Our starting design is a nanobody that lies across a mostly helical surface of its target, an HTH MerR-type domain-containing protein from Bacillales, with its CDR3 loop making most of the contact.

The target sequence: MSNNKKYSIGEFSAKTGTSIRTLHYYDEIGLLKAEKQLSSGHRQYNDQDVLTLQKIVSFKFLGYSLEQIGKMMKESSFNSNLNDTLQKQKKAFEQKKEQIETTLNAINRTIELIADEGEVDSPVLMSLINSMQIEKDQRLWVEQHISKDVADQLFNKPKEELVALDKEFIQLSKEVKRLMGKSVQDPEVQELVDKHMKATFEFVGEEAIYAIQDLEDLEKERLENMFSSPYTKEEEEWLNQAMEYYMIQNGMYTPKVD

The starting nanobody: QVQLVETGGGLVQPGGSLRLSCAASGFTVSAFRMGWARQVPGKGLEWVSYIRLNGKIYYQSSVKGRFTISRDNAKSTVYLQMNSLKPEDTAVYYCARSFWIIWLRFGLGEITYWGQGTQVTVSS

In silico complex, binder last:
Amino acid sequence: MSNNKKYSIGEFSAKTGTSIRTLHYYDEIGLLKAEKQLSSGHRQYNDQDVLTLQKIVSFKFLGYSLEQIGKMMKESSFNSNLNDTLQKQKKAFEQKKEQIETTLNAINRTIELIADEGEVDSPVLMSLINSMQIEKDQRLWVEQHISKDVADQLFNKPKEELVALDKEFIQLSKEVKRLMGKSVQDPEVQELVDKHMKATFEFVGEEAIYAIQDLEDLEKERLENMFSSPYTKEEEEWLNQAMEYYMIQNGMYTPKVD
Amino acid sequence: QVQLVETGGGLVQPGGSLRLSCAASGFTVSAFRMGWARQVPGKGLEWVSYIRLNGKIYYQSSVKGRFTISRDNAKSTVYLQMNSLKPEDTAVYYCARSFWIIWLRFGLGEITYWGQGTQVTVSS
């Protein structure tokens, strides 16, 4: 068998089905270096280069970047660990597929909300989109720090319930804007707070409420910090005051001065 | 109907002891965070001690080692044993039931139900 046959770049391109431009690029970046002919300076390739290129082409087909292929081929354990490499690549693509599906679902939910609710205040819409974005991270945090059962109760709701929650949140946020600046003792303001409370209990559920009670304060703060508020600081302060009054009237809270 | 009724307050000399009781009705005490807060004259309301659903206990640093909170689920009663009392412990003491909720996709809140309070006075 002749292991010393040499190919010009044109012959190598024809033999391997890889364009001359691509072969130049692979030589330039060091992924597949050509030997230079002493007399002409032209690129030369050998049969080992055919095998190397076949590896490159095969891993490109499997979705590896050229940078990844270069690193993989330089490792001394490359050939002995091929199955492990492919298993990792399979998991990477499974994760990308899941991400694409999650993103598409978020886009579809947002399109439906805009169509159904008409004009939605931009900060409210951004808060809802952020919630959809971080939902997987929030679920993982709850699973790790509370329990899988509580995470399932919070995050495994039917799409119809999630859409209904989004629409109710939009309506409640419109009421915040309309009532902002009124006395927190105003009956309409107190009814707004009552609706917020009831909607929260309906969607959170009893088991999750009980589980949250046993979190350390730092863990509760971290969970809270995952949310993006749609309200200005002034609106948040007004809502806090309205909530404090609601709690006092229902025997729930005596305000702290500090 | 939820009710919290405190008893056991009164006048006591420095170094003395009192046991506060909170009789609860209308709910299961072990299903909530239960505790005691106090309003010291000239200051705001502050937590003294509470028991979480899992039984884990918090004490304010100024009372740790002197006060002991306990819960009797069968009697629906929460106790605060106050030993080595000091004049600065003079306050109205409130039994409280509290819990945390998730505010409709954007945060956590605390909901607390208070009793009527009982006066504790530490004076010579």

Every structure and outcome here is computed, and none has been checked by experiment. Residues are numbered sequentially along each chain, not by an antibody scheme.

The binder's CDR3 presents a hydrophobic run from Phe99 to Leu104, followed by Arg105, which forms a salt bridge with the target's Asp166. CDR2 meets the target between Tyr210 and Glu216, and CDR1 also touches Tyr210. Each trial mutates the best design so far, which we call the working design.

We begin with leucine 104 to valine, and predicted binding is essentially unchanged. The leucine rests against the target's Leu165 and Phe169, with a backbone hydrogen bond to Thr200. The valine variant cannot be placed reliably, so we cannot tell which contacts survive. Leucine stays.

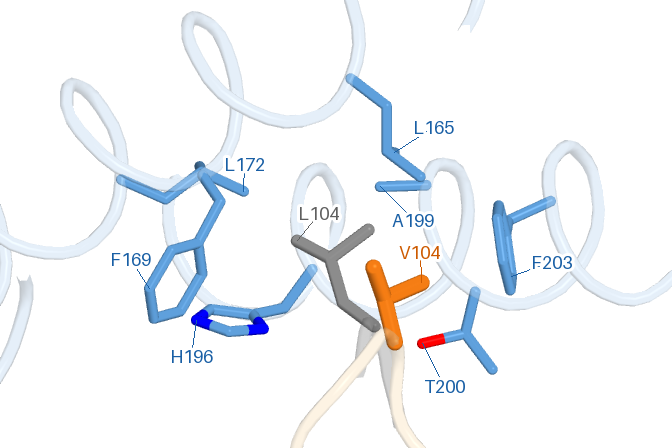
Leucine 104 to valine, with the old side chain in gray, the new one in orange and target residues, including Leu165, Phe169 and Thr200, in blue. These views use one predicted model apiece and draw its polar contacts as dashes; a bond that most other predictions lack is treated as absent in the text.

Next comes phenylalanine 99 to arginine, which ranks lower. The ring lies against the target's Ile209 and Gln213. There is no dependable pose for arginine, but a charge plausibly suits this partly hydrophobic spot poorly. We keep phenylalanine.

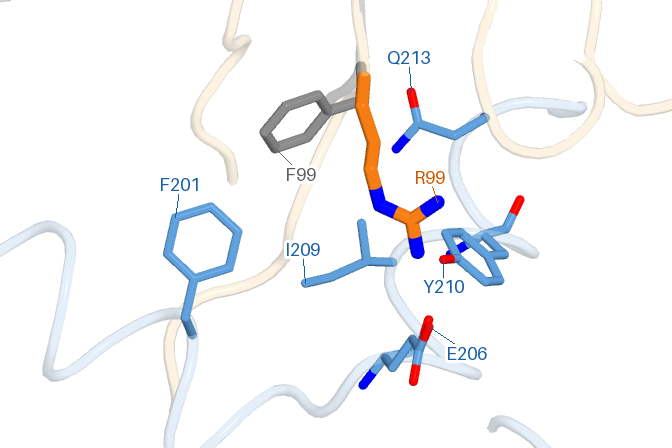
Phenylalanine 99 to arginine, laid onto the earlier design's pose, beside target Ile209, Tyr210 and Gln213.

With phenylalanine 106 to serine, the modelled interaction gets much stronger. Phenylalanine touches the target's His196 and Tyr231, while serine keeps only Tyr231, and the whole binder shifts. Its Val2 now reaches target Ile248, and its Phe32 meets Met247 and Met252, although some CDR3 contacts go, including the backbone bond from Leu104 to target Thr200. The bulky ring may have been preventing a better overall fit. This becomes the working design.

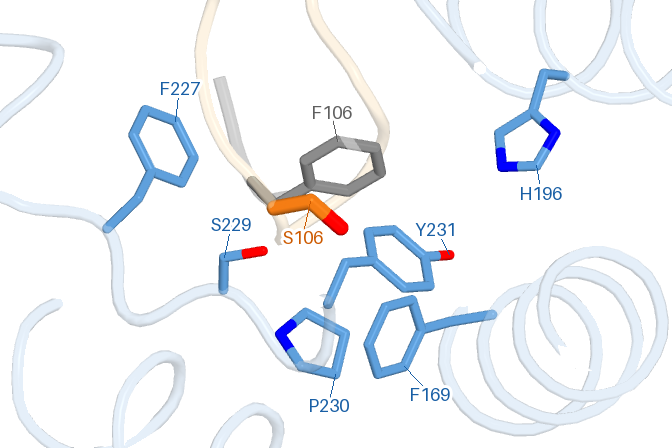
Phenylalanine 106 to serine, with target His196, Pro230 and Tyr231.

In CDR1 we pair alanine 31 to isoleucine with arginine 33 to threonine, and predicted binding is improved. Alanine only grazes the target's Tyr210, whereas the larger isoleucine settles against both Tyr210 and Met252. Arginine has a salt bridge to target Asp217 in this pose but also sits near the positive Lys220; threonine has neither interaction and just brushes Gln213. The binder's Phe27 also gains contact with target Gly251. Added hydrophobic contact or relief of repulsion could be responsible, and both mutations are carried forward.

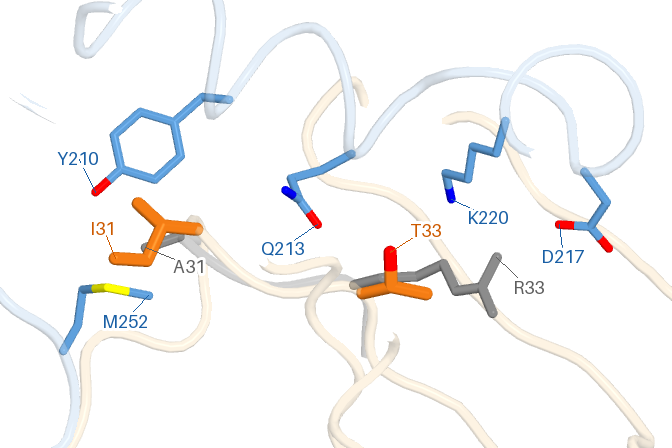
Alanine 31 to isoleucine and arginine 33 to threonine, with target Tyr210, Asp217, Lys220 and Met252.

Now take leucine 53 to glutamine together with leucine 104 to threonine. Computed binding goes down sharply. In the working design, Leu53 in CDR2 leans on the target's Tyr210 and Gln213 and makes a backbone hydrogen bond to Asp214, while Leu104 sits against Leu165 and Phe203. The variant has no trustworthy pose. Both mutations bring polar groups to hydrophobic contacts, so either could be at fault, and neither is kept.

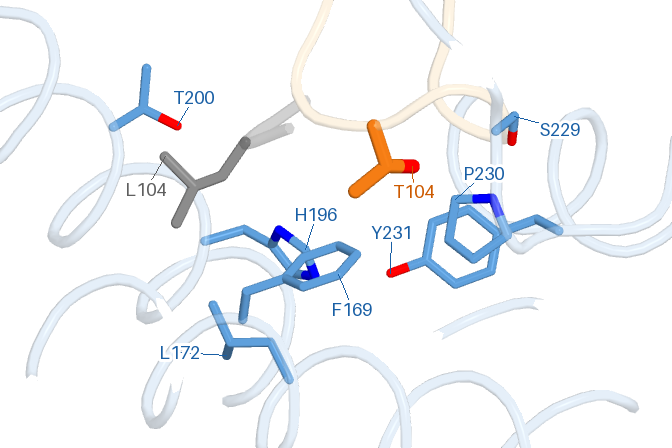
Leucine 104 to threonine, laid onto the earlier design's pose, with target Phe169, Leu172, His196 and Thr200.

Combining leucine 104 to tyrosine with leucine 108 to tyrosine gives a design that ranks far lower. Tyr104 retains the target's Leu165 and Phe203, adds Phe169, and makes hydrogen bonds to the Leu165 backbone and, through its own backbone, to Thr200. Tyr108, however, only skims target Glu224, where leucine lay against both Leu223 and Glu224. The salt bridge from binder Arg52 to target Glu216 is among the losses elsewhere. These losses may outweigh the gains, and both leucines remain.

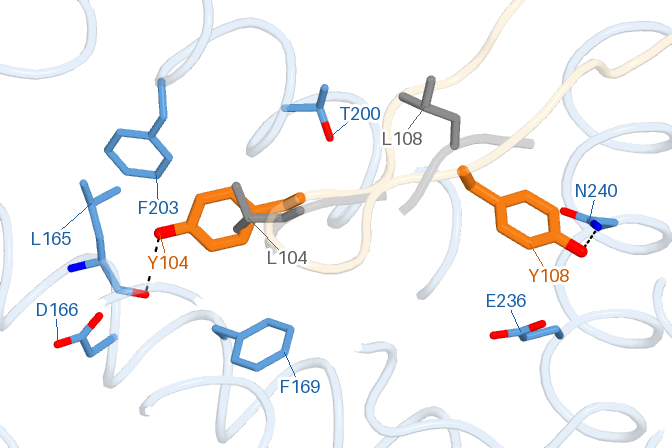
Leucines 104 and 108 to tyrosine, with target Leu165, Phe169, Thr200 and Phe203.

For tryptophan 103 to glutamine, the predicted effect is strongly negative. Tryptophan spreads across the target's His196, Leu239 and Met243 and hydrogen bonds to Asn240. Glutamine preserves that bond but loses the rest, which suggests that the broad ring surface is what matters here. Tryptophan is retained.

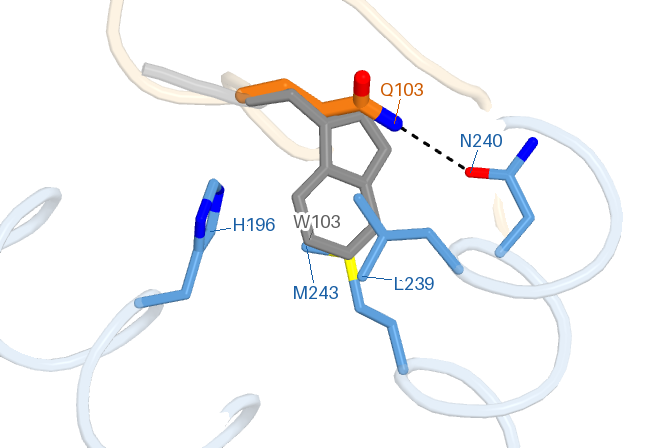
Tryptophan 103 to glutamine, with target His196, Leu239, Asn240 and Met243.

Over in CDR2, asparagine 54 to tyrosine makes the modelled interaction much weaker. Asparagine contacts the target's Asp214 and makes a backbone hydrogen bond to it. Tyrosine still touches Asp214, but that bond disappears, as does the one from the neighbouring binder residue Leu53. The larger side chain probably disturbs how this turn meets the aspartate, so we stay with asparagine.

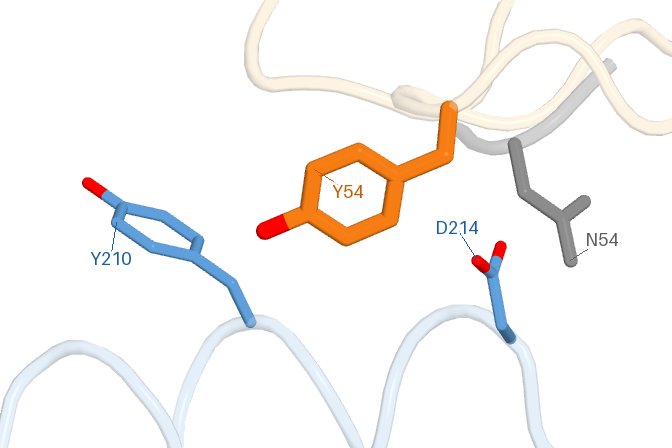
Asparagine 54 to tyrosine, with target Tyr210 and Asp214.

The next trial joins serine 106 to tyrosine with leucine 108 to glutamate, and predicted binding is greatly reduced. Serine contacts the target's Tyr231, and leucine its Leu223 and Glu224. The variant's position is too uncertain to read contacts from. Restoring a ring at 106 could hurt, as could putting a negative charge near target Glu224. The pair is dropped.

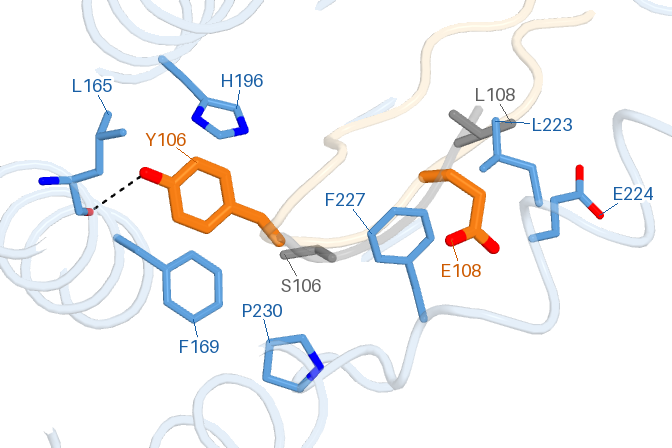
Serine 106 to tyrosine and leucine 108 to glutamate, with target His196, Leu223, Glu224 and Phe227.

When we change tryptophan 100 to histidine and arginine 105 to phenylalanine, computed binding falls a long way. Histidine keeps tryptophan's backbone bond to target Gln213 and its contact with Lys220, even adding a hydrogen bond to that lysine. Arg105 stretches along the target's Leu128, Leu165 and Phe169, makes a backbone hydrogen bond with Ser127 and pairs with Asp166, despite the positive Arg109 nearby. Phenylalanine gives all this up for a glancing touch on Pro230. That points toward position 105, though the trial cannot separate the mutations. Neither goes forward.

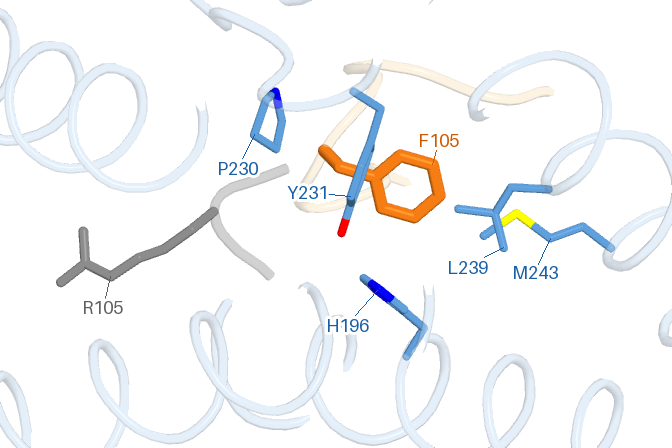
Arginine 105 to phenylalanine, with the old binder laid onto the new pose, near target His196, Pro230 and Tyr231.

Leucine 104 to phenylalanine, on its own, ranks far lower. The ring keeps leucine's contacts with target Leu165 and Phe203 and adds others, including Phe169, Leu172 and Ala199, so the local contacts do not explain the result. Farther away, binder Val2 loses a backbone bond with target Ile248, and the binder's Phe27 and Ile101 part from target Gly251 and Met243, respectively. Accommodating a ring may pull the binder away elsewhere. We keep leucine.

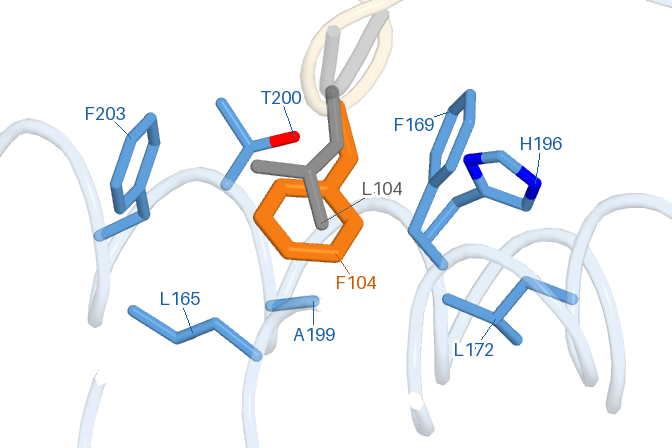
Leucine 104 to phenylalanine, with target Leu165, Phe169, Leu172, Ala199 and Phe203.

Then we try tryptophan 103 to aspartate with serine 106 to glutamine, and the predicted effect is heavily negative. The original residues cover the target's His196, Leu239, Met243 and Tyr231, and no reliable pose emerges for their replacements. Swapping a large ring for a small charged group is a likely cost, but glutamine may contribute too. The working design stands.

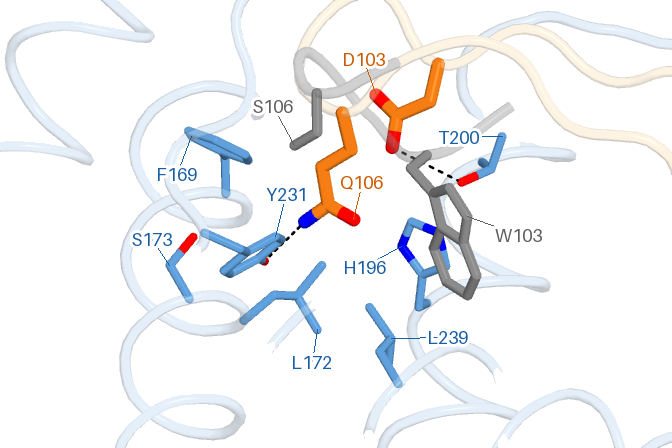
Tryptophan 103 to aspartate and serine 106 to glutamine, with target His196, Thr200, Tyr231 and Leu239.

With phenylalanine 99 to tyrosine and glycine 107 to isoleucine, the modelled interaction gets far weaker. By now Phe99 nestles among the target's Ile209, Tyr210, Gln213, Met247 and Met252. Tyrosine holds only Gln213 and Met247 of these, and picks up Tyr253. Isoleucine reaches target Leu223, Glu224 and Phe227, where glycine hardly met Phe227. Meanwhile binder Ile102 loses its backbone bond to target Thr200 and its contact with Val204. Either the added hydroxyl or the loss of a flexible glycine could be rearranging the loop, and both mutations are set aside.

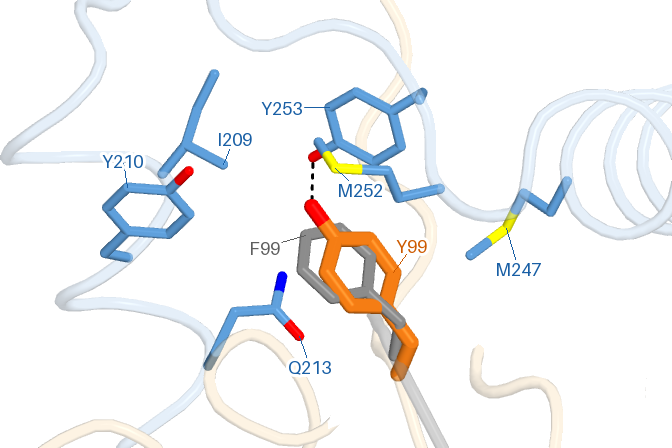
Phenylalanine 99 to tyrosine, with target Ile209, Tyr210, Gln213, Met247, Met252 and Tyr253.

Changing phenylalanine 99 to valine sends computed binding steeply down. The variant cannot be positioned with any certainty, but valine is presumably too short to span from the target's Ile209 and Tyr210 to its Met247 and Met252, as the ring does. Hydrophobicity alone seems insufficient, and phenylalanine stays.

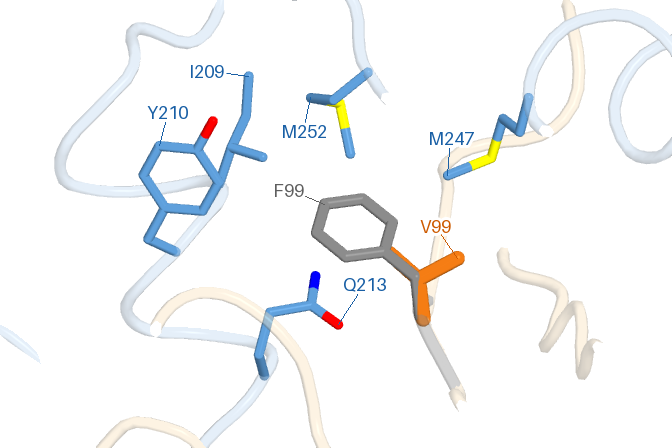
Phenylalanine 99 to valine, laid onto the earlier design's pose, with target Ile209, Tyr210, Met247 and Met252.

Farther along CDR3, glycine 109 to threonine ranks higher. Glycine scarcely reaches the target's Asn240, while threonine both rests against it and hydrogen bonds to it. A small polar side chain seems to suit this amide well enough to offset the contact lost between binder Ile111 and target Met243. Threonine joins the working design.

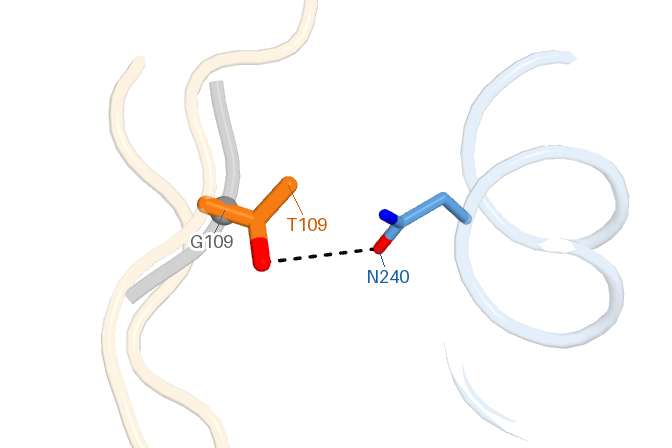
Glycine 109 to threonine, with target Asn240.

Back in CDR1, we change phenylalanine 27 to tyrosine, and predicted binding is much reduced. Phenylalanine lies against the target's Gly251; tyrosine instead hydrogen bonds to the backbone of Ile248. Binder Val2 loses its own bond to that residue, binder Arg97 its bond to the Gly251 backbone, and binder Phe32 its contact with Met247. The new bond appears to come at the expense of an existing network, so phenylalanine remains.

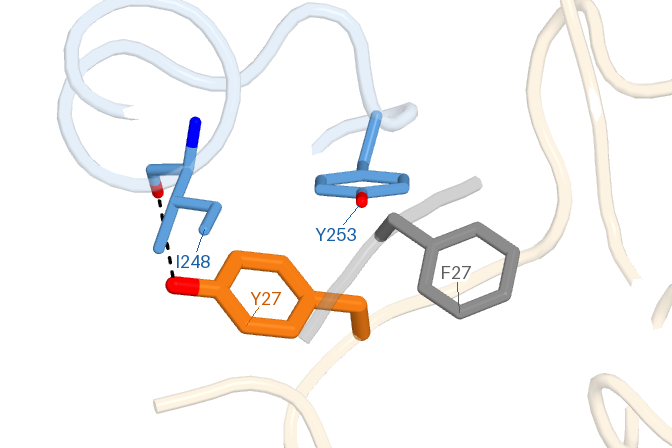
Phenylalanine 27 to tyrosine, with the old binder laid onto the new pose, near target Ile248 and Tyr253.

For tryptophan 103 to phenylalanine, computed binding goes down. The smaller ring still meets the target's Leu239 and Met243 but no longer reaches His196. The penalty is milder than with glutamine, consistent with a site that favors a large aromatic surface. We keep tryptophan.

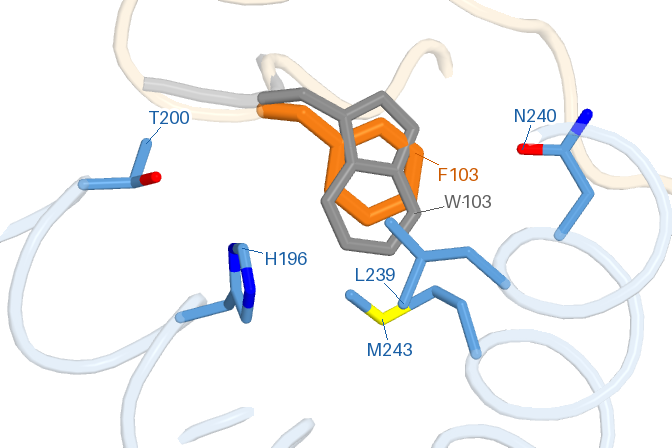
Tryptophan 103 to phenylalanine, with target His196, Leu239, Asn240 and Met243.

The best design overall therefore carries alanine 31 to isoleucine, arginine 33 to threonine, phenylalanine 106 to serine and glycine 109 to threonine. It ranks far above the start, and its interface is predicted with confidence.

Its sequence: QVQLVETGGGLVQPGGSLRLSCAASGFTVSIFTMGWARQVPGKGLEWVSYIRLNGKIYYQSSVKGRFTISRDNAKSTVYLQMNSLKPEDTAVYYCARSFWIIWLRSGLTEITYWGQGTQVTVSS

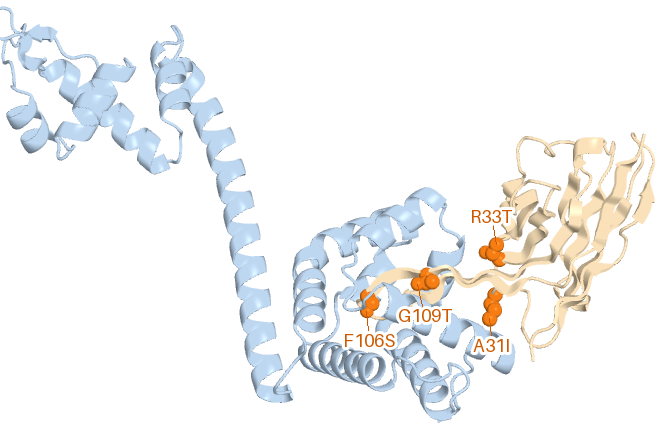
The whole final complex, with the target in pale blue, the binder in pale orange and the side chains that differ from the start as orange spheres.

So what does this target want from a binder? The predictions favor a hydrophobic CDR3 with closely matched side chains: phenylalanine at 99 between the target's Tyr210 and Met247, tryptophan at 103 spanning His196, Leu239 and Met243, and an aliphatic residue such as leucine at 104. They favor small polar residues nearby, serine at 106 and threonine at 109. Arginine at 105 facing target Asp166, leucines at 53 and 108, and isoleucine at 31 with threonine at 33 also look favorable, though that evidence comes from paired mutations.

Around this core, the predictions favor asparagine at 54 and phenylalanine at 27, which appear to preserve the backbone hydrogen bonds to the target's Asp214, Ile248 and Gly251. They argue against shrinking or charging the rings at 99 and 103, placing rings at 54, 104 or 106, and adding a hydroxyl at 27. Above all, they warn against extra local contact that costs the binder its fit elsewhere.